Interviewer: The target is a MafI family immunity protein, with this sequence: MTHDLNMLLEQYNLANYDCDGDFEDYYWSVAEWIGQTVFSHGTIRKHDILELLCDLLEISEDQINVDDVDDFLTEVYEVIE

The starting binder is this nanobody, with each chain numbered sequentially: QVQLQESGGGLEQAGDSLRLSCAASGLTSSRGVMGWFRQAPGKEREFVAYILWSGGLTYYTNSVKGRFTISRDNAKNTVYLQMNSLKPEDTAVYYCARRRKGGPSPTDPSSYYWGQGTQVTVSS

Predicted starting complex, target first:
């Protein structure tokens, strides 16, 4: 689960990390915490993703591709099912 | 330099309540994760509860759901753990934790800065 979630995060690059395709585990902690959220709450919502990105990466919401989050979540649900 | 100071530990009877506090200093951001872990004698340190600092999303280990409540006061840089319906199994040293920037895992102790711990003892 964590590997698949990390690959989705890197694919979408929601936080616009400037890496020329080398993410160096930048999103790994976000993937771990998405898994923890689903385990603890049974689901995960758009605002949970935004909170996790902001608090784990210590960035503001205006640095996030918010318009892409709904499509990202659709693929997250496919991974956790 | 992040520093965490726990308080509120003590001796309680089963069924009683106790409130832990953790004051944080040296924080450079209004973002991050804080929480509580505990360690019983002869056991590994285990996750109890987390709270996300900006929006307040919370997480609990299964054994404390419905009994413990984590909360925060961002103005005081303080996190609280309200422990209700205490059981002898809750006996442990409770550690306040603040996630390190770049800390990879919710459950890995190396992901966190730690307080010194406060003892909670629950007798039957």
């Amino acid at each position: 689960m964590t590997h698949d979630l990390n690959m989705l995060l890197e694919q979408y690059n929601l936080a616009n990390y400037d890496c020329d395709g080398d993410f160096e585990d930048y999103y790994w902690s976000v993937a771990e915490w998405i898994g923890q959220t689903v385990f603890s709450h049974g689901t995960i919502r758009k605002h949970d993703i935004l909170e996790l990105l902001c608090d784990l990466l210590e960035i503001s919401e205006d640095q996030i591709n918010v318009d892409d989050v709904d499509d990202f979540l659709t693929e997250v649900y496919e991974v956790i099912e | 330099q992040v520093q965490l100071q726990e308080s509120g530990g003590g001796l309680e009877q089963a069924g009683d309540s106790l409130r832990l506090s953790c004051a944080a200093s040296g924080l450079t951001s209004s973002r991050g994760v804080m929480g509580w872990f505990r360690q019983a004698p002869g056991k590994e340190r285990e996750f109890v509860a987390y709270i996300l600092w900006s929006g307040g999303l919370t997480y609990y280990t299964n054994s404390v759901k419905g009994r413990f409540t984590i909360s925060r006061d961002n103005a005081k840089n303080t996190v609280y753990l309200q422990m209700n319906s205490l059981k002898p199994e809750d006996t442990a040293v409770y550690y306040c934790a603040r996630r390190r920037k770049g800390g990879p895992s919710p459950t890995d102790p190396s992901s966190y800065y730690w307080g010194q711990g406060t003892q909670v003892t629950v007798s039957s």

Designer: Every structure and outcome here comes from comparing computed models, and none is measured.

Interviewer: The first mutant is p.Gly32Ser in CDR1, where the glycine backbone hydrogen-bonds to target Asp55. Does it improve binding?

Designer: No, the prediction is a large regression, with no reliable placement on the target. This spot may lack room for a side chain, or need a backbone shape that favors glycine. The starting design remains the incumbent, our best so far.

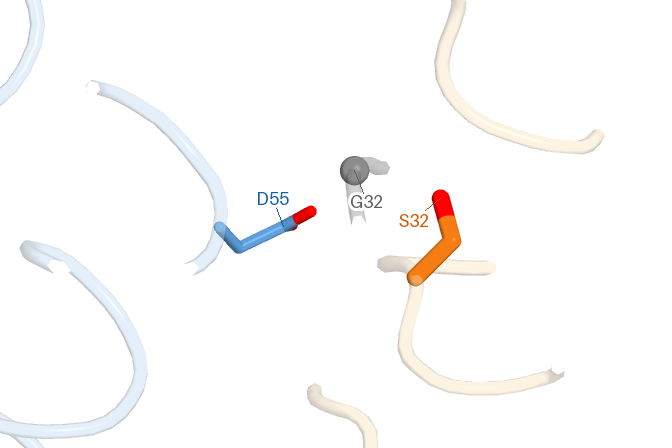
The p.Gly32Ser edit beside target Asp55, with the old residue gray, the new one orange and target residues blue. In every panel, a dashed line is a polar contact in that particular model; the description keeps to bonds found in a majority of the models.

Interviewer: In CDR3, Gly103 grazes target Ser29, and Pro104 grazes target Trp28, Ser29 and Glu32. Is binding preserved, improved or reduced following p.Gly103Ala with p.Pro104Ile?

Designer: Improved, in the prediction, so both edits carry forward. Ile104 packs against all three residues, and its backbone hydrogen-bonds to target Trp33, while Ala103 makes only glancing contact. Elsewhere, binder Trp53 gains a backbone hydrogen bond to target Asp55, and binder Tyr59 leaves target Trp33 and Thr37. Isoleucine plausibly covers this helix better, though neither edit is tested alone.

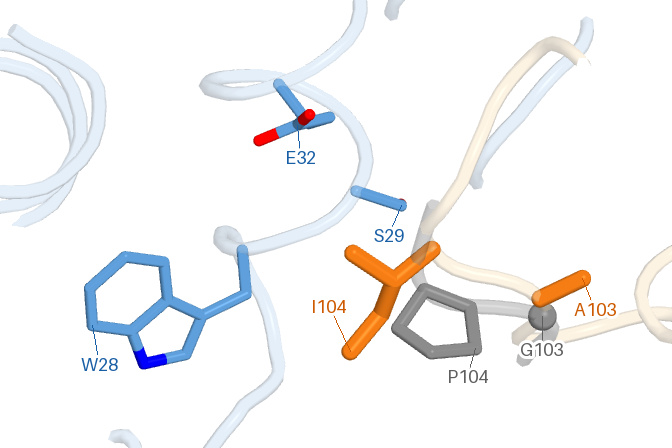
The p.Pro104Ile and p.Gly103Ala edits beside target Trp28, Ser29 and Glu32.

Interviewer: Tyr59 in CDR2 now hydrogen-bonds to target Gln36 and rests against it and Ser40. How do you rate p.Tyr59Phe?

Designer: Most likely neutral for predicted binding, so the incumbent stays. Phenylalanine settles against target Trp33, Gln36 and Thr37, and that ring packing may offset the lost hydrogen bond.

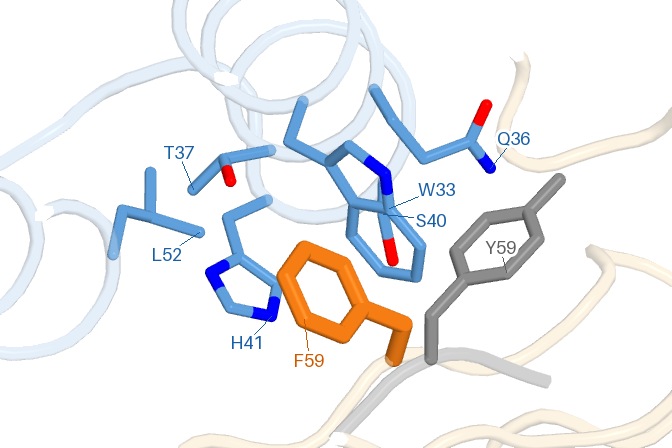
The p.Tyr59Phe edit beside target Trp33, Gln36, Thr37 and Ser40.

Interviewer: Binder Gly32 bonds to target Asp55, Gly55 in CDR2 brushes target Glu51 and Asp55, and Ser105 in CDR3 brushes target Trp33. What do you anticipate from p.Gly32Pro, p.Gly55Arg and p.Ser105Asp together?

Designer: A decline in predicted binding. Arg55 meets target His47 and Glu51, but Pro32 has no stable contact, and Asp105 puts a negative charge near target Glu32. The lost bond and the repulsion could both contribute.

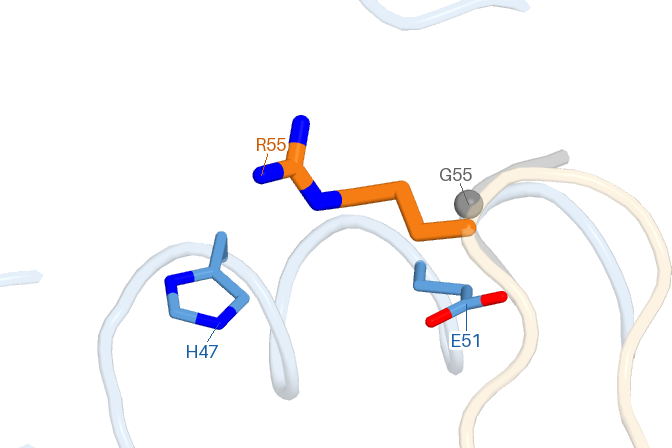
The p.Gly55Arg edit beside target His47 and Glu51.

Interviewer: Binder Leu52, in CDR2, sits against target Trp33, Glu51, Leu52 and Asp55. Arg99, in CDR3, lies against target Trp33 and Leu56, hydrogen-bonding to the latter's backbone. Gain, loss or no change from p.Leu52Phe with p.Arg99Lys?

Designer: A predicted loss. Phe52 adds contact with target Leu56, but Lys99 keeps only its packing there. Reduced coverage of target Trp33 may matter, although the two edits cannot be separated.

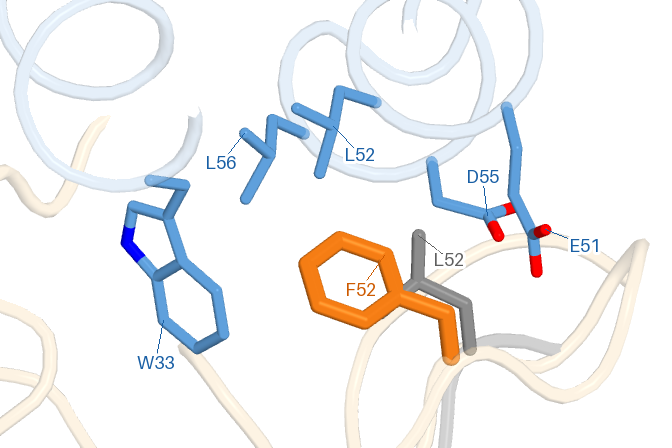
The p.Leu52Phe edit beside target Trp33, Glu51, Leu52, Asp55 and Leu56.

Interviewer: Does binding rise after p.Gly55Lys alone, at the glycine that skims target Glu51 and Asp55?

Designer: No, predicted binding stays flat, and the incumbent keeps glycine. Lys55 lies against target Glu51 and bonds to it through the backbone. There seems to be room for a long side chain, but no evident reward for its charge.

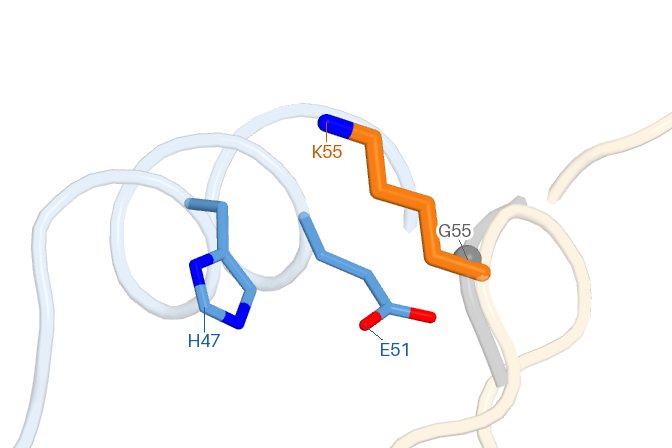
The p.Gly55Lys edit beside target His47 and Glu51.

Interviewer: Binder Tyr59 contacts target Gln36 and Ser40, while binder Ala103 grazes target Ser29 and Trp33. Is p.Tyr59Val with p.Ala103Phe an improvement?

Designer: No, a large predicted regression. Val59 keeps the packing but loses the hydrogen bond to target Gln36, and Phe103 finds little to touch. Binder Arg99, Lys101 and Ile104 each lose contact, suggesting that the added ring may disturb CDR3, though valine could share the blame.

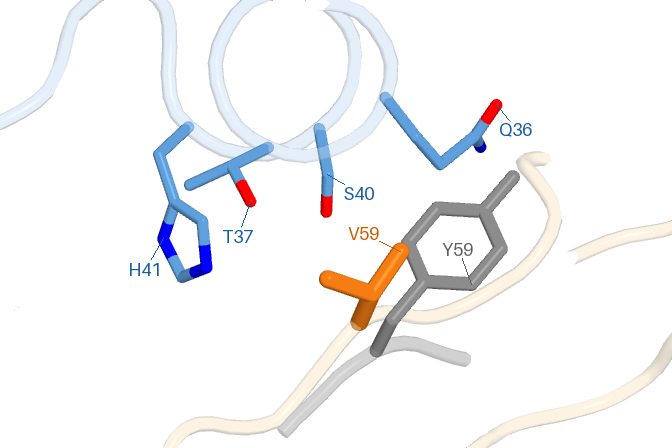
The p.Tyr59Val edit beside target Gln36, Thr37, Ser40 and His41.

Interviewer: Binder Leu57, in CDR2, touches target Thr37 and Leu52, and its backbone bonds to target Glu51. Binder Tyr59 covers target Gln36 and Ser40, and binder Arg99 covers target Trp33 and Leu56. Is binding preserved, improved or reduced following p.Leu57Ile, p.Tyr59Gly and p.Arg99Ser?

Designer: Greatly reduced, in the prediction, and no dependable complex emerges. Removing two large side chains at once probably strips away too much packing.

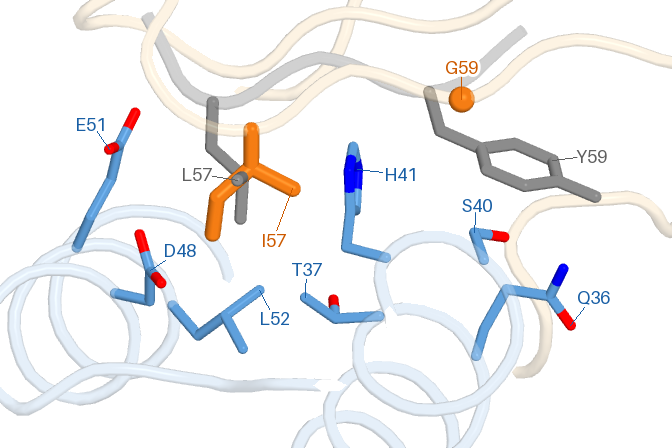
The p.Leu57Ile and p.Tyr59Gly edits beside target Gln36, Thr37, Ser40, Glu51 and Leu52.

Interviewer: Gly56 in CDR2 makes a backbone hydrogen bond to target Glu51. Binder Gly55 only skims target Glu51 and Asp55, as binder Ser105 does target Trp33. Rate p.Gly55Leu, p.Gly56Asp and p.Ser105Leu together.

Designer: Most likely very harmful to predicted binding. Leu105 reaches target Glu32, but Leu55 finds no steady partner, and Asp56 loses the bond, merely brushing target Arg45 and His47. An acid may suit neither this turn nor the acidic surface nearby.

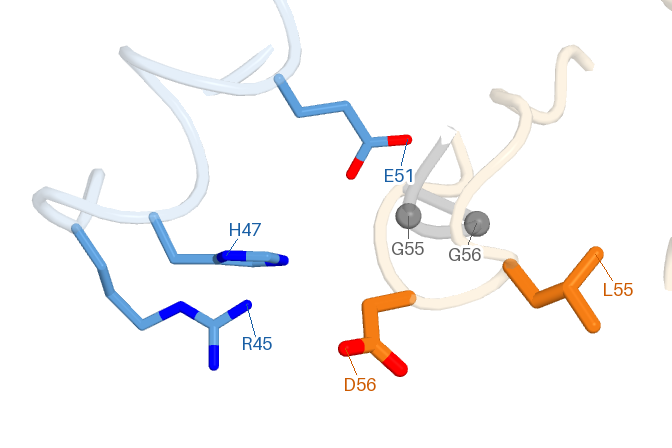
The p.Gly56Asp and p.Gly55Leu edits beside target Arg45, His47 and Glu51.

Interviewer: Ser54 in CDR2 hydrogen-bonds to target Asp55 through both backbone and side chain, next to the binder's lightly engaged Gly55. What do you expect from p.Ser54Pro with p.Gly55Ala?

Designer: A steep predicted decline, with no trustworthy bound arrangement. Proline has neither a hydroxyl nor a backbone NH, so it presumably cannot hold the aspartate as serine does. Alanine's share is unknown.

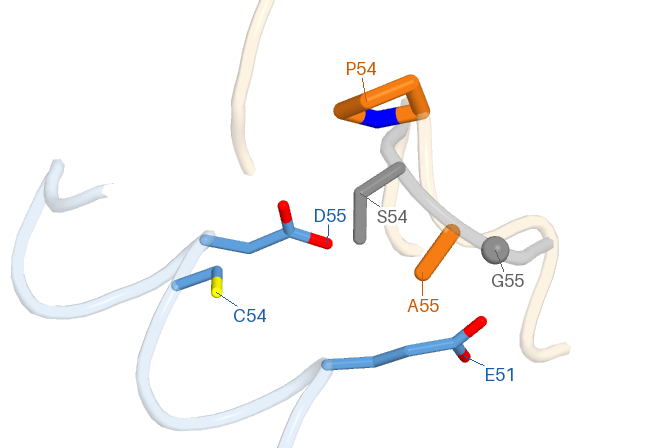
The p.Ser54Pro and p.Gly55Ala edits beside target Glu51, Cys54 and Asp55.

Interviewer: Trp53 in CDR2 bonds to target Asp55 through its backbone. Gain, loss or no change from p.Trp53Arg?

Designer: A large predicted loss, leaving the binder's placement uncertain. The contacts don't explain it, since arginine has the same backbone. Perhaps a hydrophobic side chain helps support the loop.

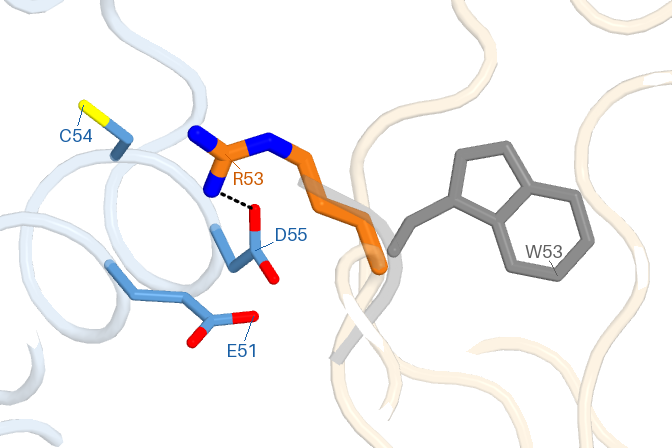
The p.Trp53Arg edit beside target Glu51, Cys54 and Asp55.

Interviewer: Arg31 in CDR1 lies along target Glu58, Ile59 and Ser60, bonding to the Ile59 backbone. Binder Gly56 and Tyr59 bond to target Glu51 and Gln36, respectively. Does binding rise after p.Arg31Lys, p.Gly56Gln and p.Tyr59Pro?

Designer: No, predicted binding falls sharply, with no reliable structure to inspect. Introducing proline or replacing the glycine could distort CDR2, but this mutant isolates none of its edits.

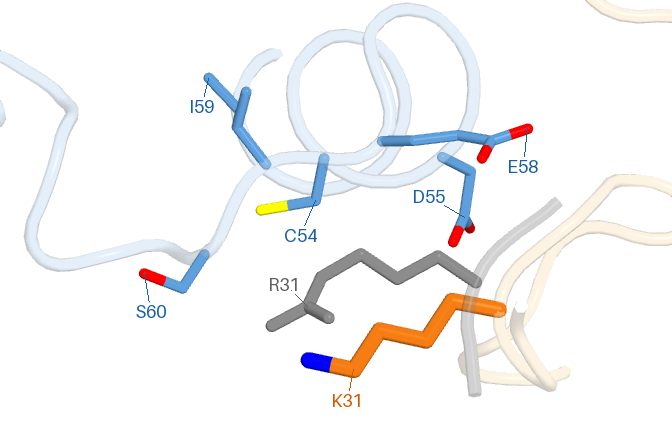
The p.Arg31Lys edit, laid onto the earlier design's pose, beside target Glu58, Ile59 and Ser60.

Interviewer: In CDR3, Arg99 contacts target Trp33 and Leu56, and Pro106 rests on target Glu32, Trp33 and Gln36. Does p.Arg99Gly with p.Pro106Arg improve binding?

Designer: No, it is a predicted regression. Arg106 adds hydrogen bonds to target Glu32 and Gln36, but Gly99 has no lasting contact. The new bonds may fail to repay the lost packing.

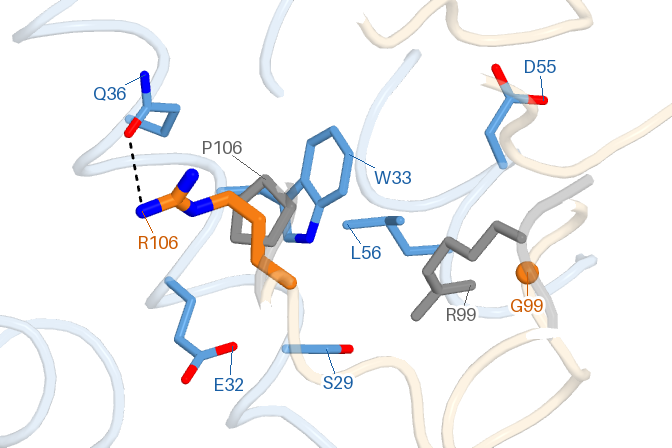
The p.Pro106Arg and p.Arg99Gly edits beside target Glu32, Trp33, Gln36 and Leu56.

Interviewer: Lys101 in CDR3 leans on target Glu58. Is binding preserved, improved or reduced following p.Lys101Phe?

Designer: Improved, as modelled, and this mutant becomes the incumbent. Phe101 keeps the contact with target Glu58 and adds target Leu57. Covering nonpolar surface at this helix end seems more useful than offering a positive charge.

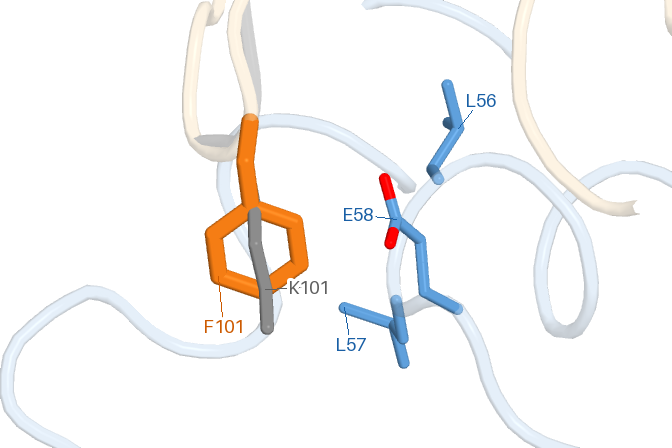
The p.Lys101Phe edit beside target Leu56, Leu57 and Glu58.

Interviewer: Binder Leu52 nestles among target Trp33, Glu51, Leu52 and Asp55, while binder Gly55 brushes target His47, Glu51 and Asp55. How do you rate p.Leu52Lys with p.Gly55Tyr?

Designer: Most likely very harmful, by the prediction, which yields no convincing complex. Lysine may bury a charge in a partly hydrophobic site, and tyrosine could also crowd the turn.

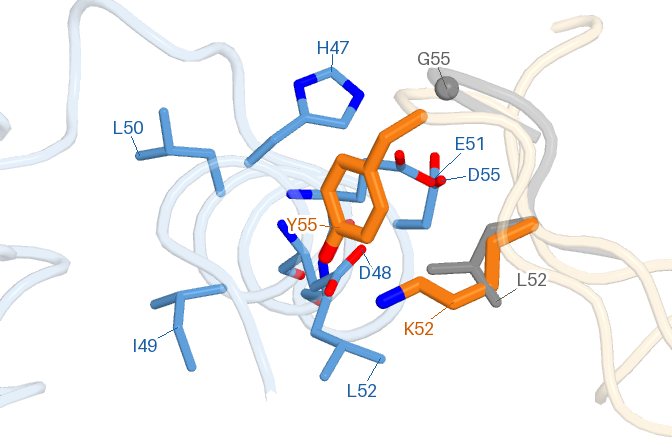
The p.Leu52Lys and p.Gly55Tyr edits, laid onto the earlier design's pose, beside target His47, Glu51, Leu52 and Asp55.

Interviewer: Binder Arg31 lies along target Glu58 to Ser60, binder Trp53 bonds to target Asp55, and binder Arg99 holds target Trp33 and Leu56. What do you anticipate from p.Arg31Lys, p.Trp53Leu and p.Arg99Phe?

Designer: A predicted improvement, and all three carry forward. Lys31 still touches target Glu58 and Ile59, Leu53 keeps the backbone bond, and Phe99 covers target Trp33 and Leu56. Both arginines' hydrogen bonds disappear, while binder Ser29 reaches target Glu58 and binder Tyr59 returns to target Trp33. Phenylalanine plausibly suits its hydrophobic partners, but the credit belongs to the set.

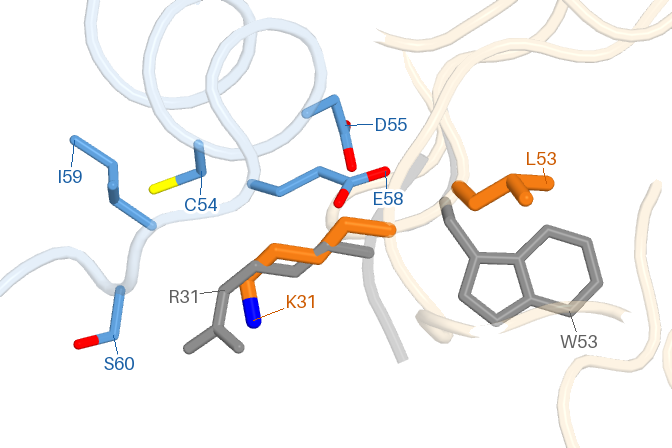
The p.Arg31Lys and p.Trp53Leu edits beside target Asp55, Glu58, Ile59 and Ser60.

Interviewer: Which design is best overall?

Designer: This incumbent, carrying p.Arg31Lys, p.Trp53Leu, p.Arg99Phe, p.Lys101Phe, p.Gly103Ala and p.Pro104Ile. Its interface is confidently modelled, and its predicted binding is far better than the starting design's. Its sequence is: QVQLQESGGGLEQAGDSLRLSCAASGLTSSKGVMGWFRQAPGKEREFVAYILLSGGLTYYTNSVKGRFTISRDNAKNTVYLQMNSLKPEDTAVYYCARFRFGAISPTDPSSYYWGQGTQVTVSS

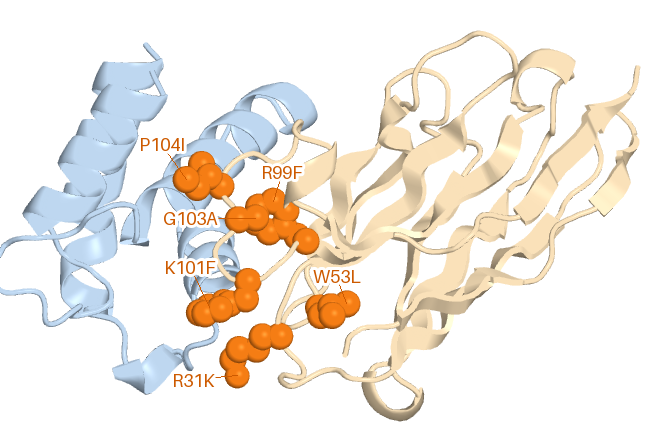
The whole final complex, with the target pale blue, the binder pale orange and side chains that differ from the start as orange spheres.

Interviewer: What does this target want from a binder?

Designer: The predictions favor hydrophobic packing from CDR3: Phe99 on target Trp33 and Leu56, Phe101 on target Leu57 and Glu58, Ile104 on target Asp25 and Trp28, and Pro106 on target Glu32 and Trp33. Only the benefit of Phe101 is shown in isolation. In CDR2, they favor leucine at 52, a hydrophobic residue at 53 and an aromatic ring at 59.

They also favor preserving the hydrogen bonds to the target's acids. Target Asp55 is held by the backbones of binder Gly32, Leu53 and Ser54, plus the serine's hydroxyl, and target Glu51 by the backbones of binder positions 55 to 57.

Although the site is acidic, no mutant that introduces a positive residue at a neutral position improves predicted binding. In the binder, the predictions argue against replacing Gly32 or putting arginine at 53. Less directly, from combined edits, they discourage proline at 54 or 59, lysine at 52, replacing Gly56, a tiny residue at 99, bulk at 103 and an acid at 105.